A minibinder against a Rhodobacterales globin

The target is a globin domain-containing protein from Rhodobacterales, or possibly one domain of it: MPVTHEQIALIRWSFDKLKPRIQPASTFFYEELFRLRPDLRPMFRTDDIAGQGMKFMTTLEAVLDYIETPQALAERIEELGQQHRRLGVTAEMFAPMEEALIETIRDGLDGDLGADVEAAWRAAYADLQAAMIDKGDIPEG

The starting design is a minibinder of 78 residues: RPSLYVVSVGELVIIIAKDDIFYSFKDNKGKSKSIFLKVKRDEKLALEKLKEIGEKYLSKGDYEEAKKKLEEVFKEIN

Computed backbone of the complex, before any changes:
């Protein structure tokens, strides 16, 4: 189900509001993920807070870029998928990561995440997830 | 009560939020562009004026004139 022009605009609007707070958003994302799945903490363990923020920023930028120009960004999506595979990510782990992302966006919008914005991000994430699993050769688990 | 109002004219999308307005559009070369403005909304006036400004100026690449017209609209509202 393709992301609509309106959904793309909603994602870009919310990302622009989140972008000045990307470092605390990254921290929030991983703590929310580990709240949902404590067993994943060793997989994403890092003392490099700046590097953690870069991975989060890169992922969000990939969502934005991919939904606008999917065919042009096949290599970038493959690279992102391989980064996740190298970490040991399996396909079933994308669900808790999706939920952590949604809560991060909600927090970044001061709790004011409307249903339309949430649906737009979930639609974009679904497209990205499918592409990453396929192009990154991510195992089922 | 929706937290956002979304209006589309072709590939131009206008988002009217509580404290801001966001224009998402493609320029005449097909490149994605956006303009973000912090304003208070006036639901009725903003929808009609923003559609008009978006159609006349942003889709044609007249970004400075579009910004000027948007500021005039929101001076009247605020």
């Amino acid at each position: 189900m393709p992301v609509t022009h309106e959904q793309i605009a909603l994602i870009r609007w919310s990302f622009d509001k989140l972008k000045p707070r990307i470092q605390p958003a990254s921290t929030f994302f991983y703590e929310e993920l580990f709240r949902l799945r404590p067993d994943l903490r060793p997989m994403f363990r890092t003392d490099d807070i700046a590097g953690q923020g870069m991975k989060f920023m890169t992922t969000l930028e990939a969502v934005l870029d991919y939904i606008e120009t999917p065919q042009a960004l096949a290599e970038r999506i493959e690279e992102l998928g391989q980064q996740h595979r190298r970490l040991g990510v399996t396909a079933e782990m994308f669900a808790p990561m999706e939920e952590a992302l949604i809560e991060t966006i909600r927090d970044g919008l001061d709790g004011d995440l409307g249903a339309d914005v949430e649906a737009a991000w979930r639609a974009a994430y679904a497209d990205l997830q499918a592409a990453m699993i396929d192009k990154g050769d991510i195992p089922e688990g | 009560r929706p937290s956002l109002y979304v209006v589309s004219v072709g590939e131009l999308v206008i988002i009217i939020a509580k404290d801001d307005i966001f224009y998402s559009f493609k320029d005449n070369k097909g490149k994605s562009k956006s303009i973000f403005l912090k304003v208070k909304r006036d639901e009725k006036l903003a929808l009609e004026k923003l559609k008009e400004i978006g159609e006349k100026y942003l889709s044609k690449g007249d970004y400075e004139e579009a910004k000027k017209k948007l500021e005039e609209v929101f001076k009247e509202i605020n």

Every structure and binding outcome here comes from prediction, and none has been measured.

The binder lays its strands across a helical face of the target. Binder L4, I15, A17, F22 and F36 surround the indole ring of target W13, while binder D20 hydrogen bonds to W13 and forms a salt bridge with target K17. Binder V13, I15 and S24 cover the small target A9. Farther along, binder V6, S8, E11 and V13 meet the polar patch of target H5 and E6.

What does S3L/V13A/F36R do to the starting design? It brings a large predicted loss. In the starting design, binder V13 rests against target H5, E6 and A9, binder F36 lies on target W13 and K17, and binder S3 only grazes the target. The variant cannot be placed reliably. Alanine may leave a gap and arginine may repel K17, but the trial does not separate the replacements.

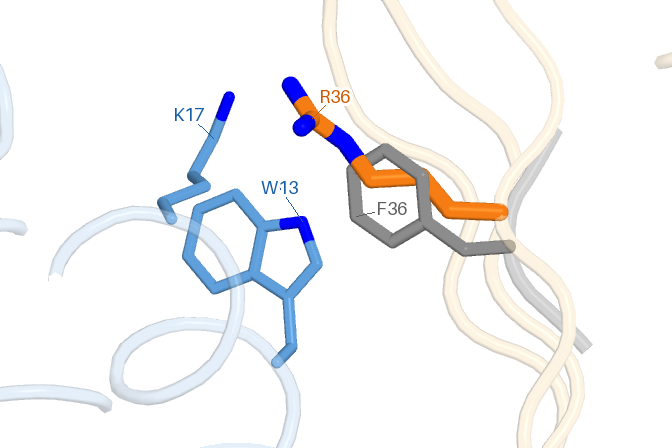
Binder F36R is shown beside target W13 and K17, with the old side chain in gray, the new one in orange and target residues in blue. Each close-up shows one of several predicted models, with close polar atoms joined by dashes; a bond that most other predictions lack is treated as absent in the text.

How does D20F fare? Computed binding goes down sharply. Phenylalanine can supply neither the hydrogen bond to target W13 nor the salt bridge to target K17 that the binder's aspartate makes, and no convincing complex emerges. This loop position appears to depend on those polar interactions.

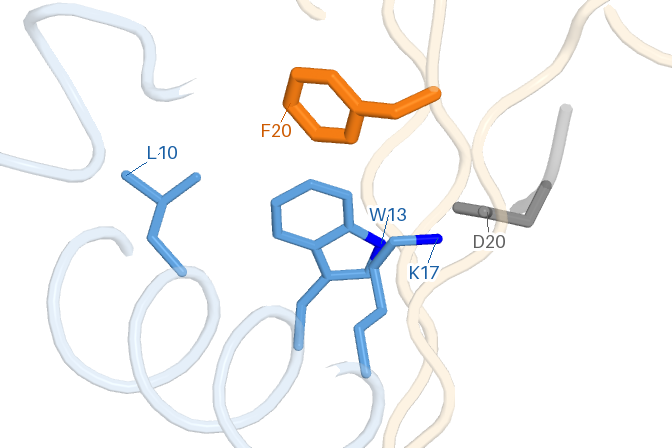
Binder D20F is shown with target L10, W13 and K17, with the two designs superimposed.

What comes of L4F/I15V? The variant is inferior by the score, and its position on the target is uncertain. Binder I15 spans target A9, L10 and W13, a hydrophobic patch that the shorter valine may fill less well. Binder L4 also touches W13, and a bulkier ring might fit poorly in its loop. Either replacement could be responsible.

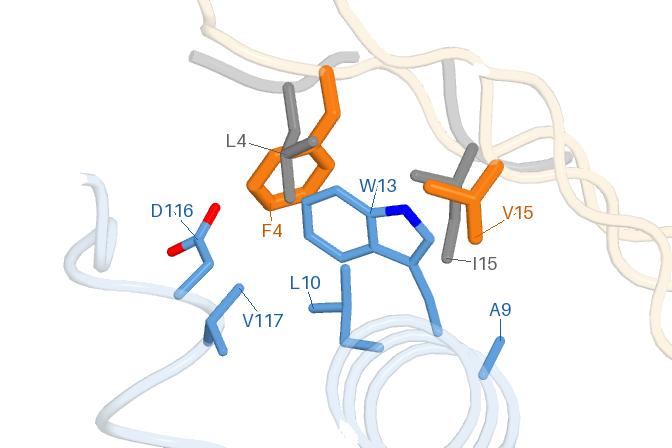
Binder L4F/I15V is shown among target A9, L10, W13, D116 and V117.

Where does S8L/A17T/S24R stand? It comes out behind in the prediction, with no dependable model of its contacts. Leucine cannot keep the side-chain hydrogen bond from binder S8 to target E6. Threonine adds bulk where binder A17 meets target W13, and arginine exchanges a small residue on target A9 for a positive charge near target R12. Any of these might contribute.

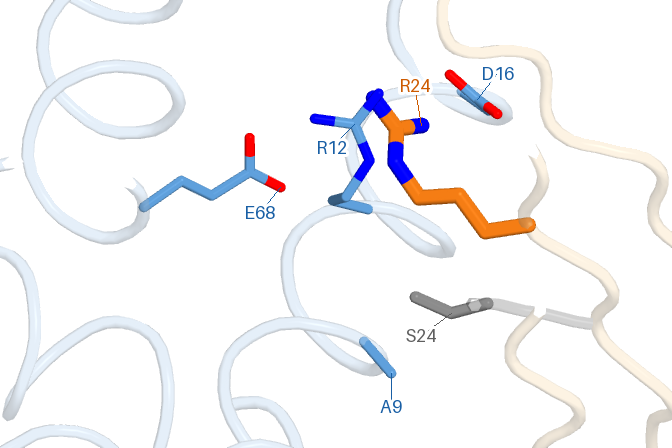
An overlay shows binder S24R with target A9, R12, D16 and E68.

What happens with Y23F/S24Y? The pair is predicted to stabilize the complex greatly and replaces the starting design as the running best. Where binder S24 touches only target A9, Y24 stretches across target H5, I8, A9 and R12 and hydrogen bonds to target E68. Nearby, binder E11 trades its packing on H5 for a backbone hydrogen bond to it, while binder V13 leaves H5 and binder V6 leaves target E6. Binder position 23 makes no consistent target contact in either form, so the ring and hydroxyl of Y24 are the likelier cause, though neither replacement is tested alone.

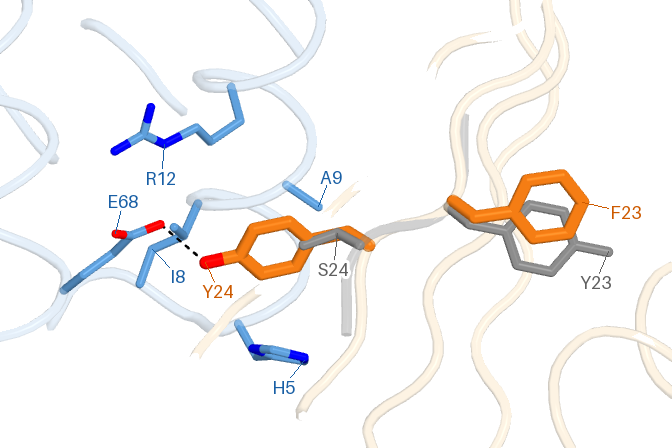
Binder Y23F/S24Y is shown with target H5, I8, A9, R12 and E68.

How does L4V/F22Y/F36K compare with the running best? It is a predicted loss. Binder V4 still touches target W13, and binder Y22 stays on target R12 and W13 while adding a hydrogen bond to target D16. Binder K36, however, gives up the contacts that F36 makes with target W13, D16 and K17. That lost packing may outweigh both the added bond and new contacts from binder S3 and V6.

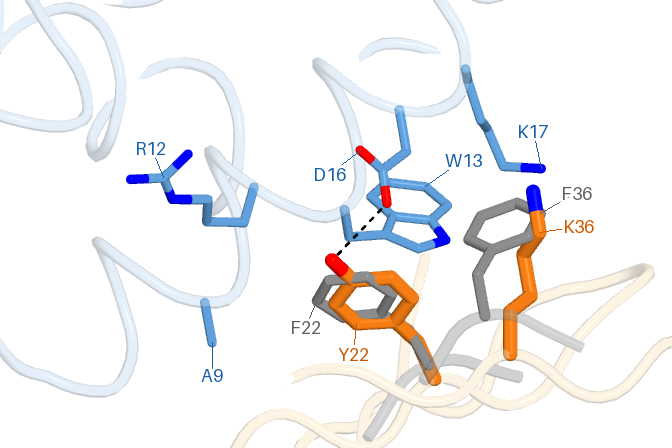
Binder F22Y/F36K appears beside target A9, R12, W13, D16 and K17.

What is the effect of E11L/Y24L/K26N? The variant is far inferior by the score and has no trustworthy placement. Leucine lacks the broad ring of binder Y24 and the hydroxyl that reaches target E68. That makes Y24L a plausible cause, since binder E11 bonds to target H5 through its backbone and binder K26 only brushes H5, but the other replacements cannot be excluded.

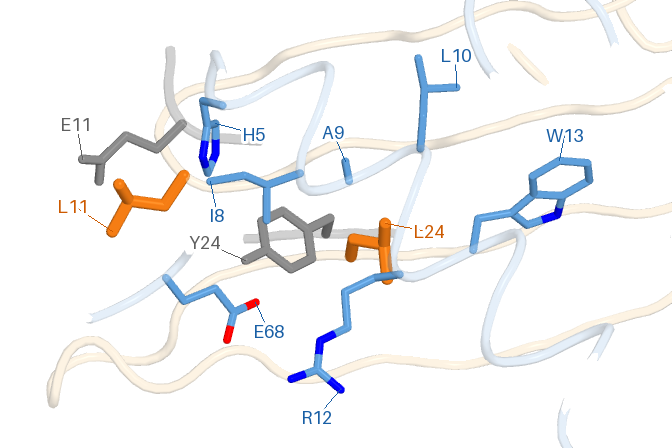
An overlay shows binder E11L/Y24L with target H5, I8, A9, L10, R12, W13 and E68.

What follows from I15Q/S34Q? Computed binding goes down steeply, and the bound arrangement is unresolved. Glutamine puts a polar amide where binder I15 covers target A9, L10 and W13, probably a poor match for that nonpolar surface. Binder S34 scarcely reaches target D16, although its replacement may also play a part.

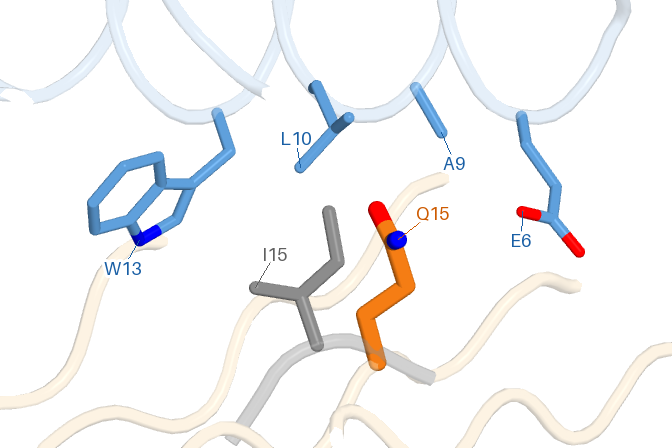
Binder I15Q is shown with target E6, A9, L10 and W13, with the two designs superimposed.

How does A17K/F22L/K26P turn out? It is predicted to destabilize the complex severely. The new contacts cannot be read with confidence, but each replacement has a possible cost. Lysine is long and charged where binder A17 fits against target W13, and leucine removes the flat face that binder F22 presents to target R12 and W13. Proline, lacking a backbone NH, may disturb the binder's third strand.

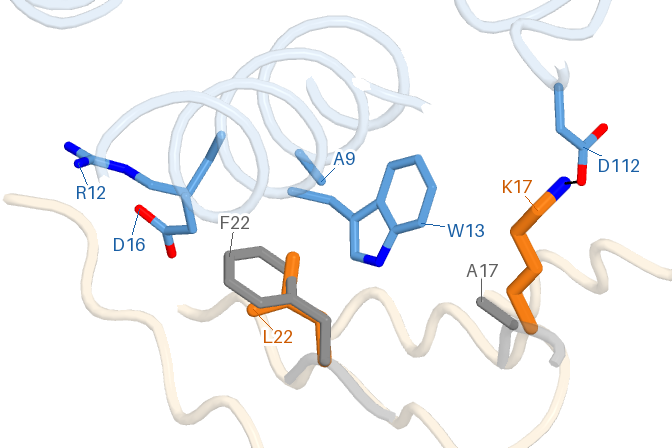
Binder A17K/F22L is drawn with target A9, R12, W13, D16 and D112.

What about L45K? It comes out behind in the prediction. This position lies in the binder's first helix, and neither residue keeps in touch with the target, so the contacts do not explain the result. The leucine may help support the binder's own fold.

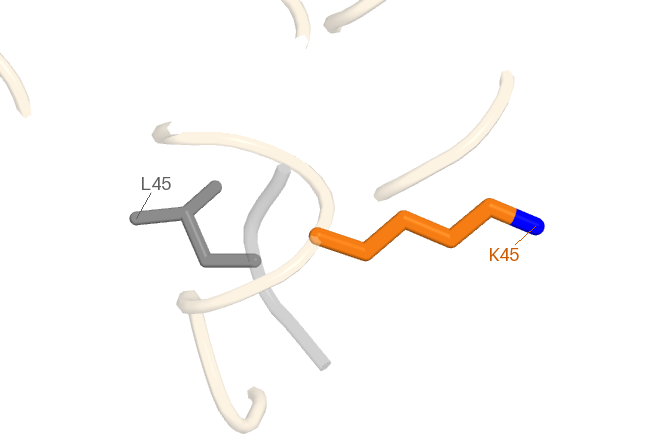
Binder L45K is shown with no target residue close enough to draw.

And what does G61A do? It gives a predicted gain and is carried into the running best. Position 61, in the binder's second helix, has no lasting target contact before or after. Elsewhere, binder V6 returns to target E6, binder K38 forms a salt bridge with target D16, and binder F36 leaves target K17. Alanine generally suits a helix better than glycine, so the benefit may come indirectly from a steadier fold.

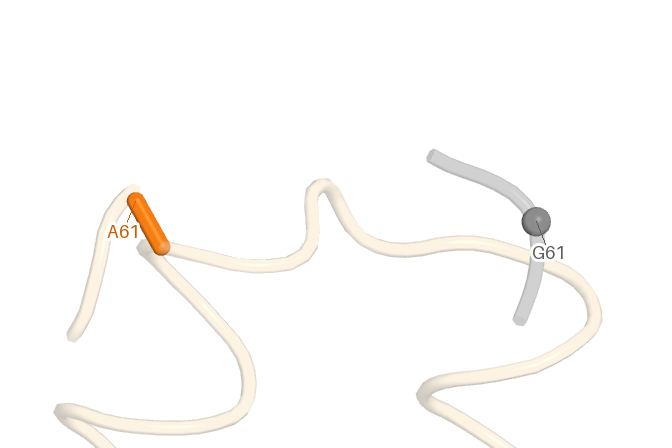
An overlay shows binder G61A, with no target residue near enough to appear.

How does the prediction respond to E11D/K33Q/F36M? Computed binding goes up, and all three replacements enter the running best. Binder F36 by now only skims target R12, whereas the flexible M36 settles against target K17. Binder D11 keeps the backbone hydrogen bond to target H5, and binder position 33 still makes no regular contact. Binder D20 gains packing on target W13, while the salt bridge from binder K38 disappears. Methionine offers the most visible explanation, but its share is not isolated.

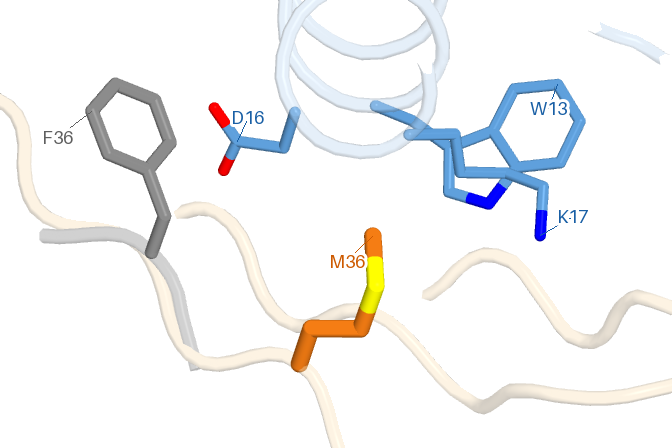
An overlay shows binder F36M with target W13, D16 and K17.

What is the result of A17T/F22D? It is a large predicted loss. Binder F22 lies across target R12, W13 and D16, but D22 retains only a glancing contact with W13. Binder T17 still touches W13, while binder D20 loses its hydrogen bond and packing there, and binder S8 loses its bond to target E6. New contacts from binder S3, D11 and Y24 evidently do not compensate. Removing the aromatic cover and putting an acid near D16 probably accounts for much of the loss, though threonine may contribute.

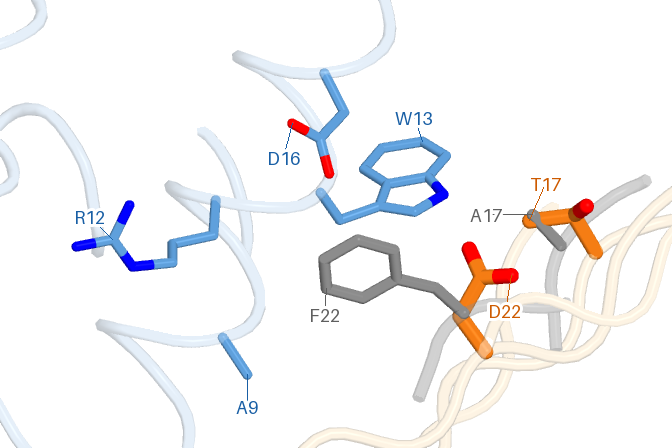
Binder A17T/F22D is shown beside target A9, R12, W13 and D16.

Where does D11Y land? It is about level by the score, so the running best keeps D11. Both residues hydrogen bond to target H5 through the binder's backbone, which probably explains why such different side chains serve equally well in this loop.

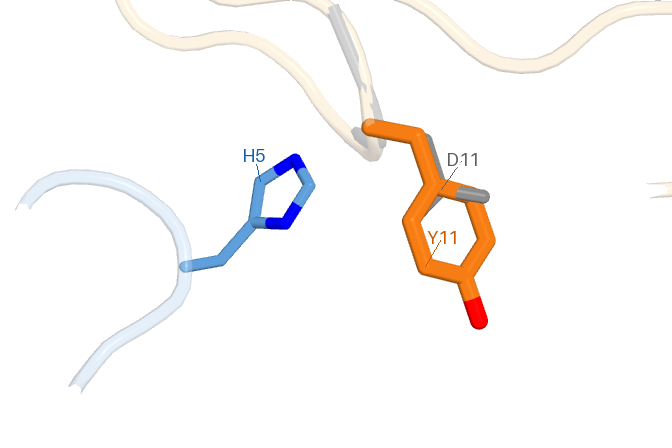
Binder D11Y is shown next to target H5.

What does D20L/Y24H bring? The variant comes out far behind in the prediction, without a credible bound structure. Leucine cannot reproduce the polar bonds from binder D20 to target W13 and K17, echoing D20F. Histidine is shorter than binder Y24 and may fail to cover target H5, I8, A9 and R12 while reaching target E68. Both replacements may matter.

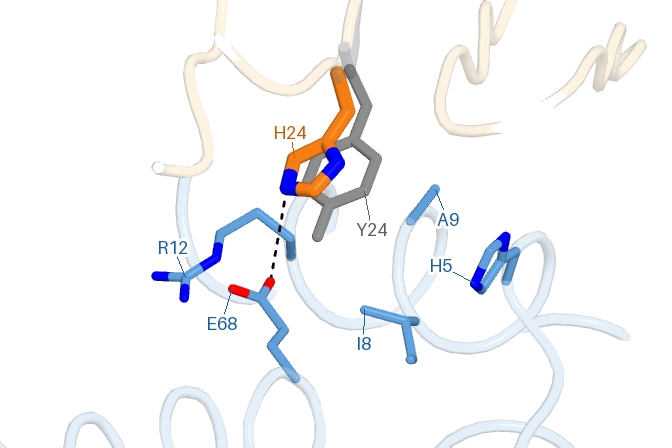
Binder Y24H is drawn among target H5, I8, A9, R12 and E68.

How does S8H compare? Computed binding is essentially unchanged, and S8 stays. The binder's histidine preserves the hydrogen bond to target E6 and also leans on target H5. An added contact, it seems, need not bring a predicted gain.

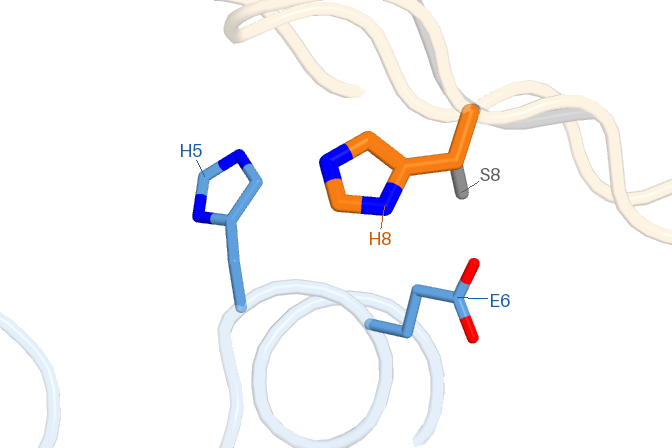
Binder S8H appears with target H5 and E6.

What happens with S3G/Y24E/S34T? The variant is inferior by the score. Binder E24 touches target A9, hydrogen bonds to its backbone and forms a salt bridge with target R12. Yet it gives up the tyrosine's packing on target H5 and I8 and brings a negative charge close to target E68, which may outweigh those bonds. Binder G3 loses a faint contact with target D112, binder T34 remains peripheral, and binder S8 loses its bond to target E6, so the cost may be shared.

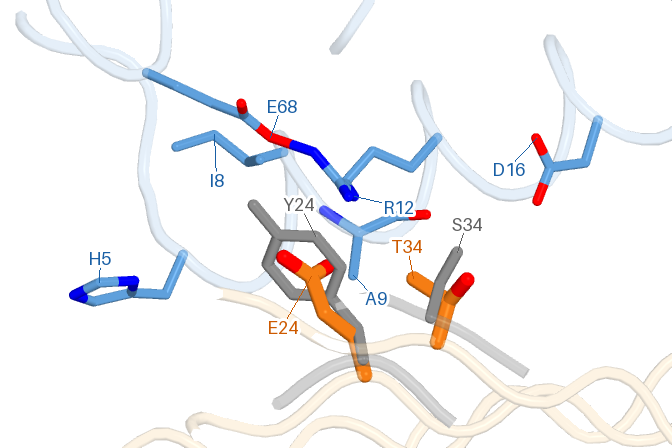
Binder Y24E/S34T is shown with target H5, I8, A9, R12, D16 and E68.

The overall best carries E11D/Y23F/S24Y/K33Q/F36M/G61A. It comes out far ahead of the starting design in the prediction, and its interface is modelled with confidence.

Its sequence is: RPSLYVVSVGDLVIIIAKDDIFFYFKDNKGKSQSIMLKVKRDEKLALEKLKEIGEKYLSKADYEEAKKKLEEVFKEIN

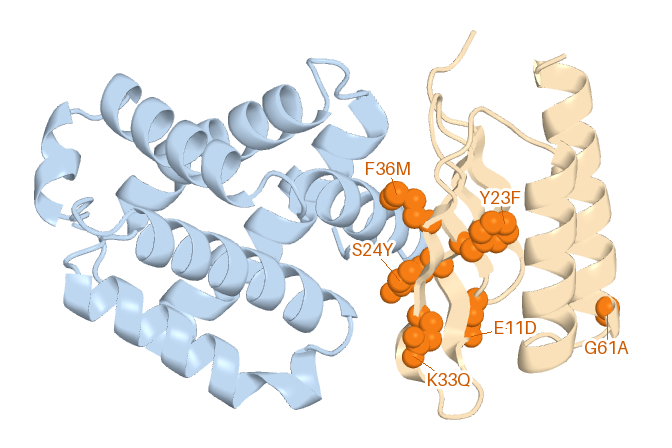
The whole final complex is shown with the target in pale blue, the binder in pale orange and the side chains that differ from the start as orange spheres.

What, then, does this target want from a binder? The predictions favor nonpolar cover over target A9, L10 and W13, supplied by isoleucine at binder position 15 and an aromatic ring at 22, with L4 and the small A17 alongside. They favor aspartate at binder position 20 to link target W13 and K17, and tyrosine at 24 to span target H5, I8, A9 and R12 and hydrogen bond to target E68. Of these preferences, only that for D20 rests on a single replacement, and the others are inferred from combined ones.

The edges look more tolerant. Serine or histidine at binder position 8 can bond to target E6, position 11 accepts aspartate or tyrosine, and methionine at 36 lies against target K17. Away from the interface, the predictions prefer leucine to lysine at binder position 45 and alanine to glycine at 61. They argue against a hydrophobic residue at binder position 20, a smaller or polar one at 15, an acid at 22 or 24, and a positive charge at 36.